Biochemist: The target is a PqqD family protein from Pseudomonadota.

Target sequence: MQYRPNEPDVVSEILDGEAVVIHLQSGTYYSLRDAALDVWQGLAAGWTADDIAACLADDAGVARESVAEPVADFVAQLVAEELVVPYATAGRDAARPFAPRGVFAAPQLQKFTDMQEMLLIDPIHEVTEAGWPIKNPKAE

Starting binder: QRRRERERERKRARRLFEKAQARFLAAIRELIELEEGEEELRRRFRSDGERRAWYEYRNQLIAQINVYLFLMMFYRRRIERQ

Predicted structure:
Amino acid sequence: MQYRPNEPDVVSEILDGEAVVIHLQSGTYYSLRDAALDVWQGLAAGWTADDIAACLADDAGVARESVAEPVADFVAQLVAEELVVPYATAGRDAARPFAPRGVFAAPQLQKFTDMQEMLLIDPIHEVTEAGWPIKNPKAE
Amino acid sequence: QRRRERERERKRARRLFEKAQARFLAAIRELIELEEGEEELRRRFRSDGERRAWYEYRNQLIAQINVYLFLMMFYRRRIERQ
Repeated sequence: MQYRPNEPDVVSEILDGEAVVIHLQSGTYYSLRDAALDVWQGLAAGWTADDIAACLADDAGVARESVAEPVADFVAQLVAEELVVPYATAGRDAARPFAPRGVFAAPQLQKFTDMQEMLLIDPIHEVTEAGWPIKNPKAE
Repeated sequence: QRRRERERERKRARRLFEKAQARFLAAIRELIELEEGEEELRRRFRSDGERRAWYEYRNQLIAQINVYLFLMMFYRRRIERQ
């Protein structure tokens, strides 16, 4: 089964080894690092959980069966949080979507709800009201 | 050893805050340019498809701005915990 990020309800950005993933409908956000980031990037590139797990195991020099279940469990968590949805495609990106790490630890889904009020308020309207530099051309 | 790790994480958080801020400002500039050209583009839209594509891009850009603002707050909080 292939999965893709649940756009546009879920948005994300990757900065230097960390993805911050935001579910705009629930007002929750998540931090993904290490193997969790790799799995996220792999799914976004059309890779299956099995392909991702095989790649991570090869990178770390460990048995694939020691990686397959943690990866599958993590993908199930992403599904349960509605961060990814089933997606059918004829293929995947040929280029691997993440750099080798050389180690493997079970991917962790770090979930936060401490900014839920802000995220449930229309973020577009908040940015428009707070930071419309277009509306203040006289500061030019 | 543990002091060095905290310092490394603080420096990383500062660097990521600055990267998020740069992306936020770049997206704001893009939105300004897009909005300044809106009236001229409305006169030139040849189809409802072109109009929809323009508004979809504008909305996506606004969503990106909100994500970068959120990232700035996220990394700012991480710096403060150090």

Structural biologist: All the structures and effects we discuss come from a computational model, plausible but not confirmed by measurement.

Biochemist: What does R12D+V67P do to the starting binder?

Structural biologist: It is predicted to destabilize the complex. Binder R12 hydrogen-bonds to the backbone of target D16, and binder V67 rests against target V11, but the mutant has no reliable placement. Aspartate may repel the acidic target loop, and proline probably distorts the second helix. The start remains our baseline.

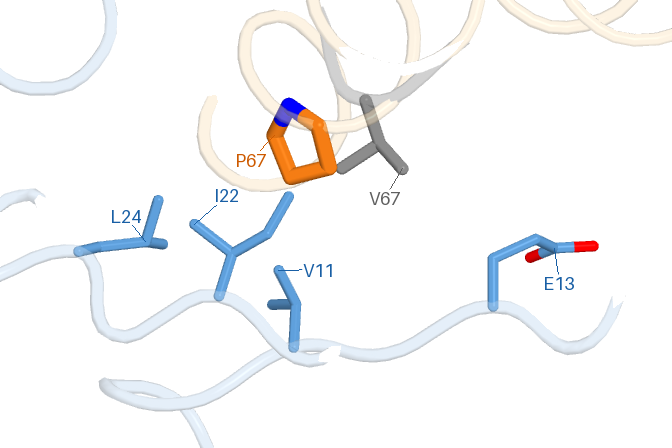
V67P near target V11, E13, I22 and L24, with the old side chain gray, the new orange and target residues blue. The close-ups each come from a single predicted structure, whose polar contacts are dashed; the discussion ignores those that don't recur across predictions.

Biochemist: And E35N+Y68F, one mutation in each helix?

Structural biologist: The calculation disfavors the pair and cannot settle on a pose. Binder Y68 hydrogen-bonds to target E13 through a hydroxyl that phenylalanine lacks. That suggests a cause, though I cannot exclude binder E35, despite its having no consistent contact.

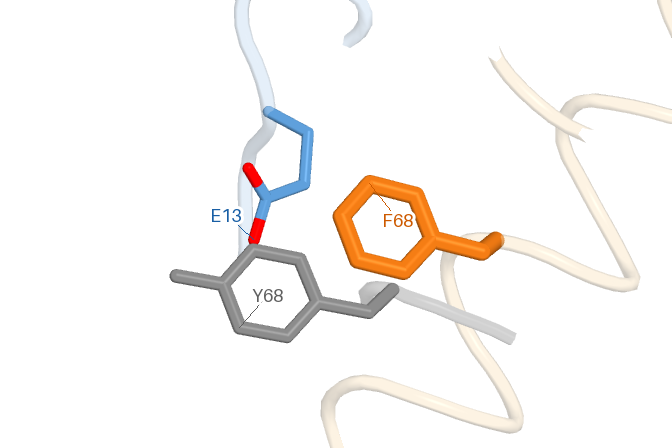
Y68F beside target E13.

Biochemist: How does E9K+I32E fare?

Structural biologist: This design is expected to be a weaker binder, again with uncertain docking. Binder E9 forms a salt bridge with target R33, so lysine could turn attraction into repulsion. Binder I32 makes no lasting contact, and its contribution is unclear.

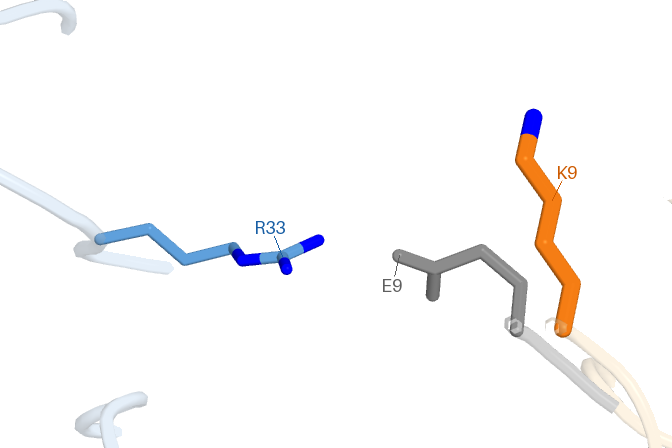
E9K near target R33, overlaid on the baseline pose.

Biochemist: What about A20L+F74Q?

Structural biologist: These are predicted to weaken binding, and no clear pose emerges. Binder F74 covers target V20 and Y29, a hydrophobic patch that glutamine probably suits poorly. Binder A20 only grazes target L15, but leucine could crowd it. We still have the starting baseline.

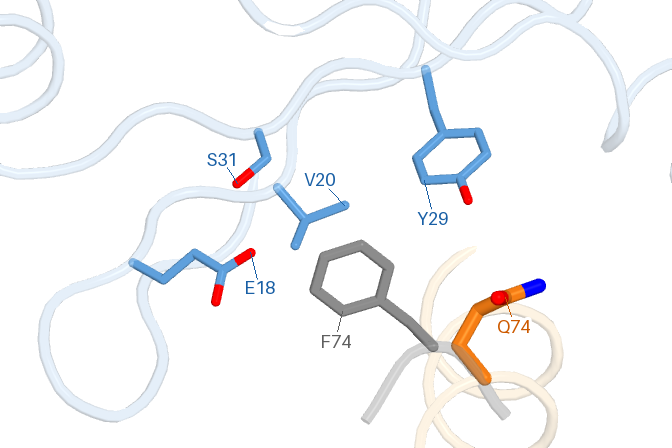
F74Q among target E18, V20, Y29 and S31.

Biochemist: Next is N66R+L69F, both in the second helix.

Structural biologist: Together they are predicted to stabilize the complex, and become the baseline. Binder N66 only brushes target P123 and I124, and binder L69 has no regular partner. Now R66 lies against target L24, and F69 against target I121 and P123. The binder shifts, bringing its F24 onto target P123 and V127 and its I28 onto target I124, while its M73 leaves target M115. Broader coverage of these hydrophobic residues may explain the gain.

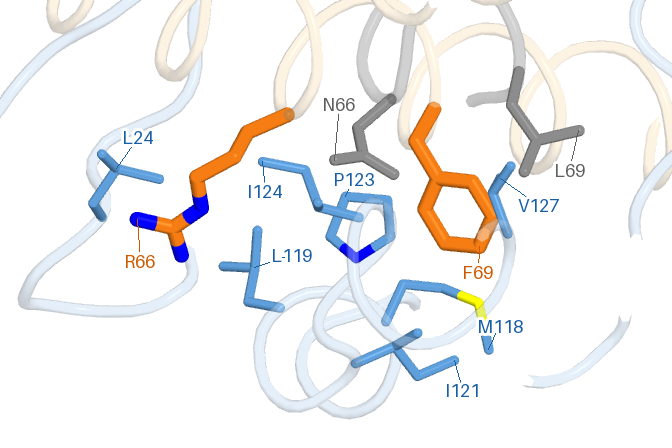
N66R+L69F with target L24, I121, P123 and I124.

Biochemist: What happens with F70K alone?

Structural biologist: The calculation favors it, so we carry it forward. Binder F70 contacts target V20, I22, Y29, M115 and L119, whereas lysine lies along I22, L24 and Y29. Its methylene groups can pack against nonpolar neighbors, and its flexibility may let the helices sit better. The pose shifts again: the binder's E9 pairs with target R33 and its L16 meets target L15, while its F24 and I28 lose target V127 and I124. The benefit may lie in that rearrangement.

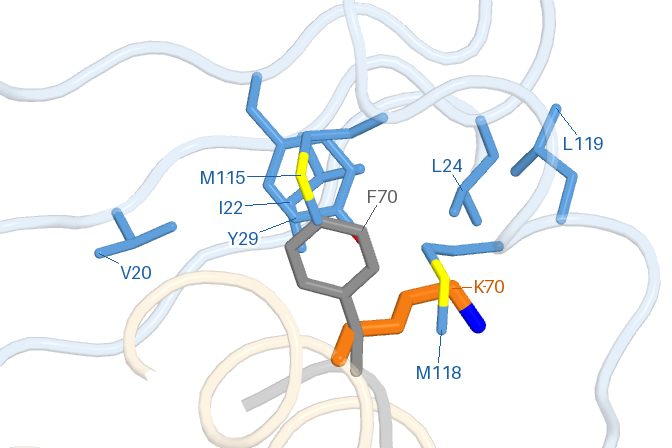
F70K among target V20, I22, L24, Y29 and M115.

Biochemist: And K70R at the same position?

Structural biologist: It is predicted to weaken binding sharply, leaving no dependable pose. Arginine keeps the charge, but its broad, strongly polar guanidinium group may fit poorly among target I22, L24 and Y29, where both phenylalanine and lysine are accommodated. Lysine stays.

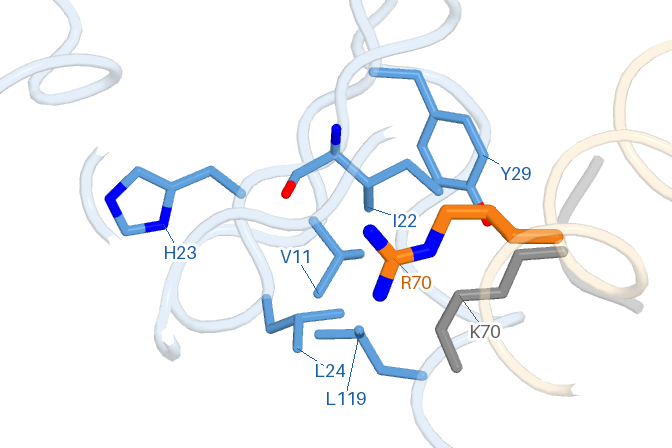
K70R near target I22, L24 and Y29, overlaid on the baseline pose.

Biochemist: What do two threonines, L34T+I65T, give?

Structural biologist: An expected stronger binder, and our new baseline. Binder position 34 has no persistent contact either way, and T65 touches target I124 just as isoleucine does. Binder L31 now reaches I124 too, while binder R77 trades its salt bridge with target D114 for simple packing. These small changes don't clearly explain the gain.

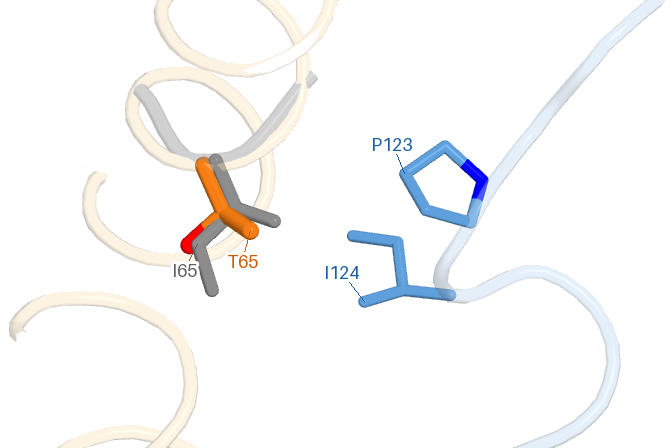
I65T beside target P123 and I124.

Biochemist: How about E56A+Y68H?

Structural biologist: Predicted binding is about unchanged, so neither is kept. Binder position 56 stays out of contact. In this baseline, binder Y68 leans on target E13, which histidine scarcely reaches. The binder's R23 gains a hydrogen bond to the backbone of target I14, while its R12 loses one to that of target D16, perhaps an even trade.

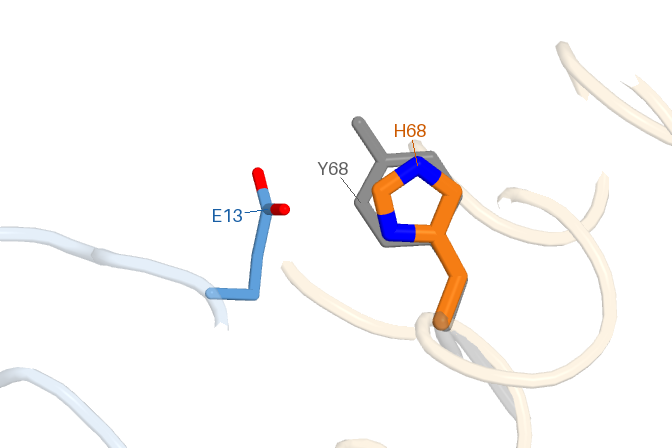
Y68H beside target E13.

Biochemist: What comes of Q1M+E35H?

Structural biologist: The calculation strongly disfavors them, and the binder's placement becomes uncertain. Binder Q1 has no stable partner and binder E35 only skims target V127, so the contacts offer little explanation.

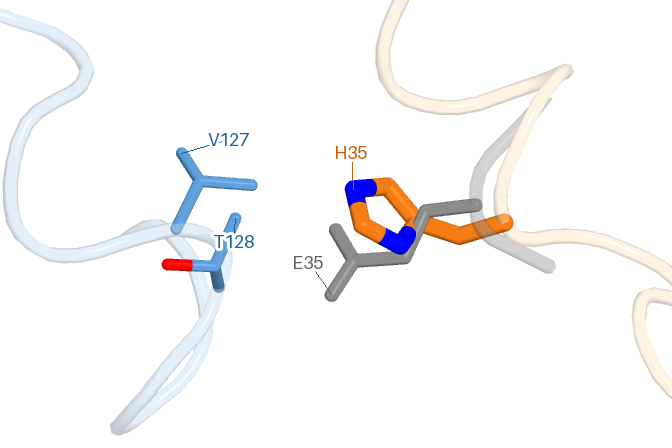
E35H near target V127 and T128, overlaid on the baseline pose.

Biochemist: Then there is L16W+L25I+E36K+R77V.

Structural biologist: That combination is predicted to destabilize the complex greatly, with no trustworthy pose. Binder L16 fits against target L15 and D16, where tryptophan may be too bulky. Binder R77 hydrogen-bonds to the backbone of target D114, lies against M115 and forms a salt bridge with E117; valine can make neither polar interaction. Binder L25 and E36 have little or no contact, but I can't single out a cause.

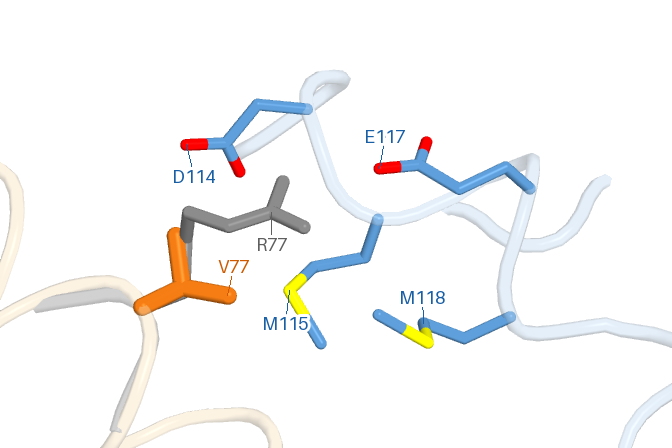
R77V near target D114, M115 and E117, overlaid on the baseline pose.

Biochemist: And K19S+E35A?

Structural biologist: Expect a much weaker binder, with its docking unresolved. Binder K19 packs against target D16 and forms a salt bridge with it, which short, neutral serine cannot replace. Binder E35 changes too, though, so its slight contact with target V127 doesn't clear it of involvement.

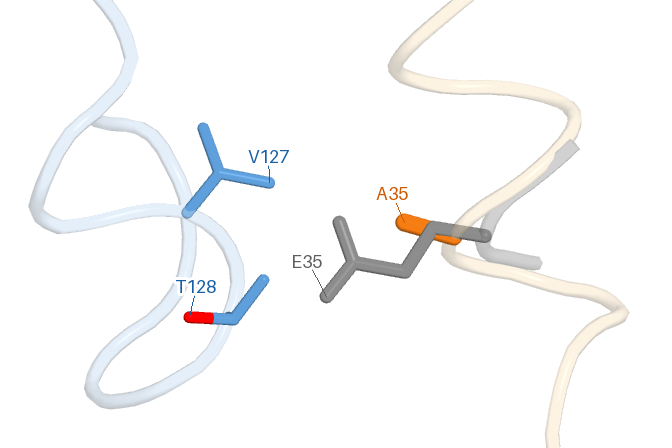
E35A near target V127 and T128, overlaid on the baseline pose.

Biochemist: Where does I28V+M73D leave us?

Structural biologist: With the same baseline, because the pair is heavily disfavored by the calculation. Binder position 28 moves from target W132 to I134. Binder M73 lightly touches target M115, whereas aspartate presses against M118, plausibly a costly place for a charge. The binder's L31 also loses target I124, and its R78 gives up target F112 and the salt bridge with D114, ending up near positively charged target R33.

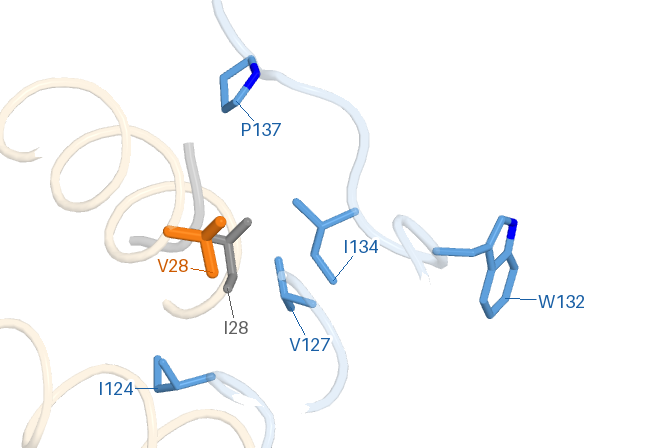
I28V among target I124, V127, W132 and I134.

Biochemist: What is the prediction for R23K+Y68H+L71V+R81Q?

Structural biologist: The set is predicted to strengthen binding and becomes the baseline. At binder position 23, lysine keeps target L15 but loses the salt bridge with target E13. Binder H68 adds a hydrogen bond to E13, where the baseline's tyrosine only packs. Binder V71 retains target E13 and V20 but releases L15, and binder Q81 replaces a salt bridge to target D114 with a hydrogen bond. Binder F69 also gains target M118. Smaller side chains may let histidine approach E13 more closely than it does alongside E56A, but no mutation can take sole credit.

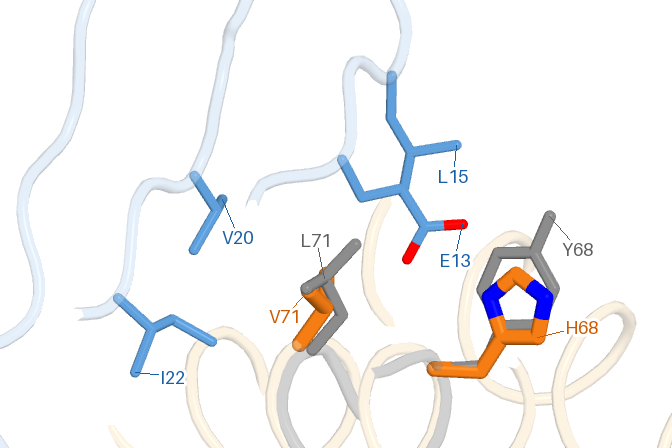
L71V+Y68H with target E13, L15, V20 and I22.

Biochemist: What does V67T do by itself?

Structural biologist: A large destabilization of the complex is predicted, without any convincing pose. Binder V67 sits against target V11. Threonine has nearly the same shape but swaps a methyl for a hydroxyl, suggesting that this contact needs to stay nonpolar.

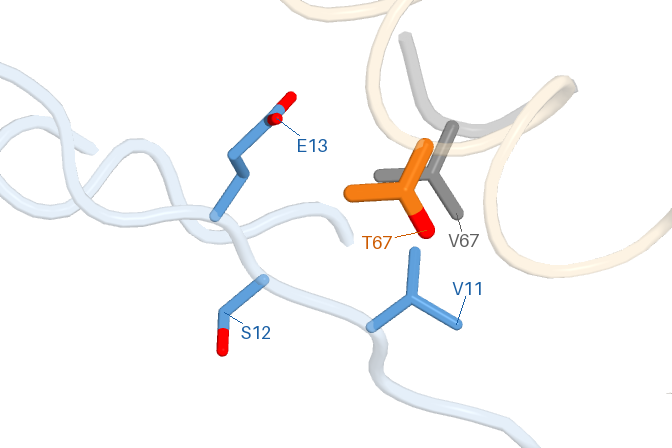
V67T near target V11, S12 and E13, overlaid on the baseline pose.

Biochemist: And E35H+E39Q, in the first helix?

Structural biologist: They are predicted to weaken binding. Neither binder glutamate has a consistent contact in the baseline, but the mutant docks differently: its H35 meets target P8 and L24 and hydrogen-bonds to D9, while its Q39 grazes target D9 and Q25. Removing two negative charges may permit this alternative arrangement. We keep both glutamates.

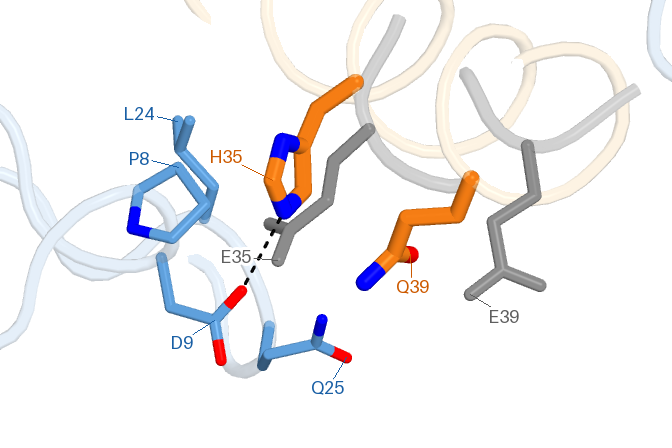
E35H+E39Q with target P8, D9, L24 and Q25, the old binder overlaid on the new pose.

Biochemist: Which design comes out best overall?

Structural biologist: The one carrying R23K+L34T+I65T+N66R+Y68H+L69F+F70K+L71V+R81Q. It is expected to be a far stronger binder than the start, and its interface is modelled with confidence.

Final binder: QRRRERERERKRARRLFEKAQAKFLAAIRELIETEEGEEELRRRFRSDGERRAWYEYRNQLIAQTRVHFKVMMFYRRRIEQQ

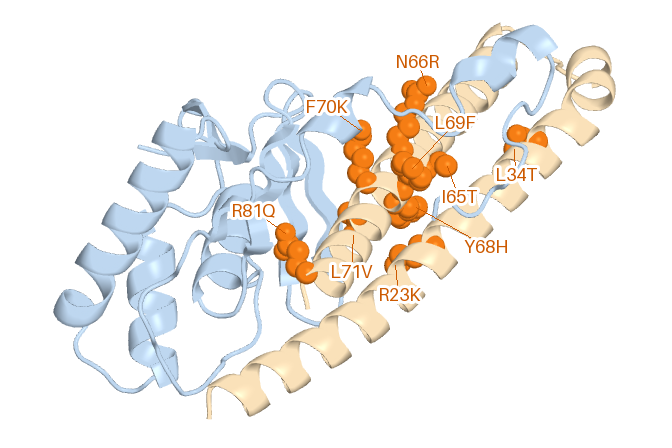
The whole final complex, with the target pale blue, the binder pale orange and side chains that differ from the start as orange spheres.

Biochemist: So what does this target want from a binder?

Structural biologist: The predictions favor a second helix that covers its hydrophobic patches: valine at binder position 67 against target V11, valine at 71 and phenylalanine at 74 over target V20, and phenylalanine at 69 against target M118, I121 and P123. Binder position 70 does best with lysine, lying along target I22, L24 and Y29. The binder's L31, I62 and T65 gather around target I124. The clearest evidence concerns positions 67 and 70, since only they are mutated alone.

Around that core, the predictions favor complementary polar groups. The binder's E9 faces target R33, its R12, R15 and K19 engage target D16, and its H68 and Y75 donate hydrogen bonds to target E13 and E18. Binder R66 pairs with target D122, while binder R77, R78 and Q81 engage target D114 and E117.

On the binder, avoid threonine at 67 and arginine at 70. Combined mutations also caution against proline at 67, aspartate at 73, glutamine at 74, and removing or reversing the paired charges. Finally, the predictions favor leaving binder E35 alone: it makes little contact, yet every design replacing it is disfavored, although always alongside another mutation.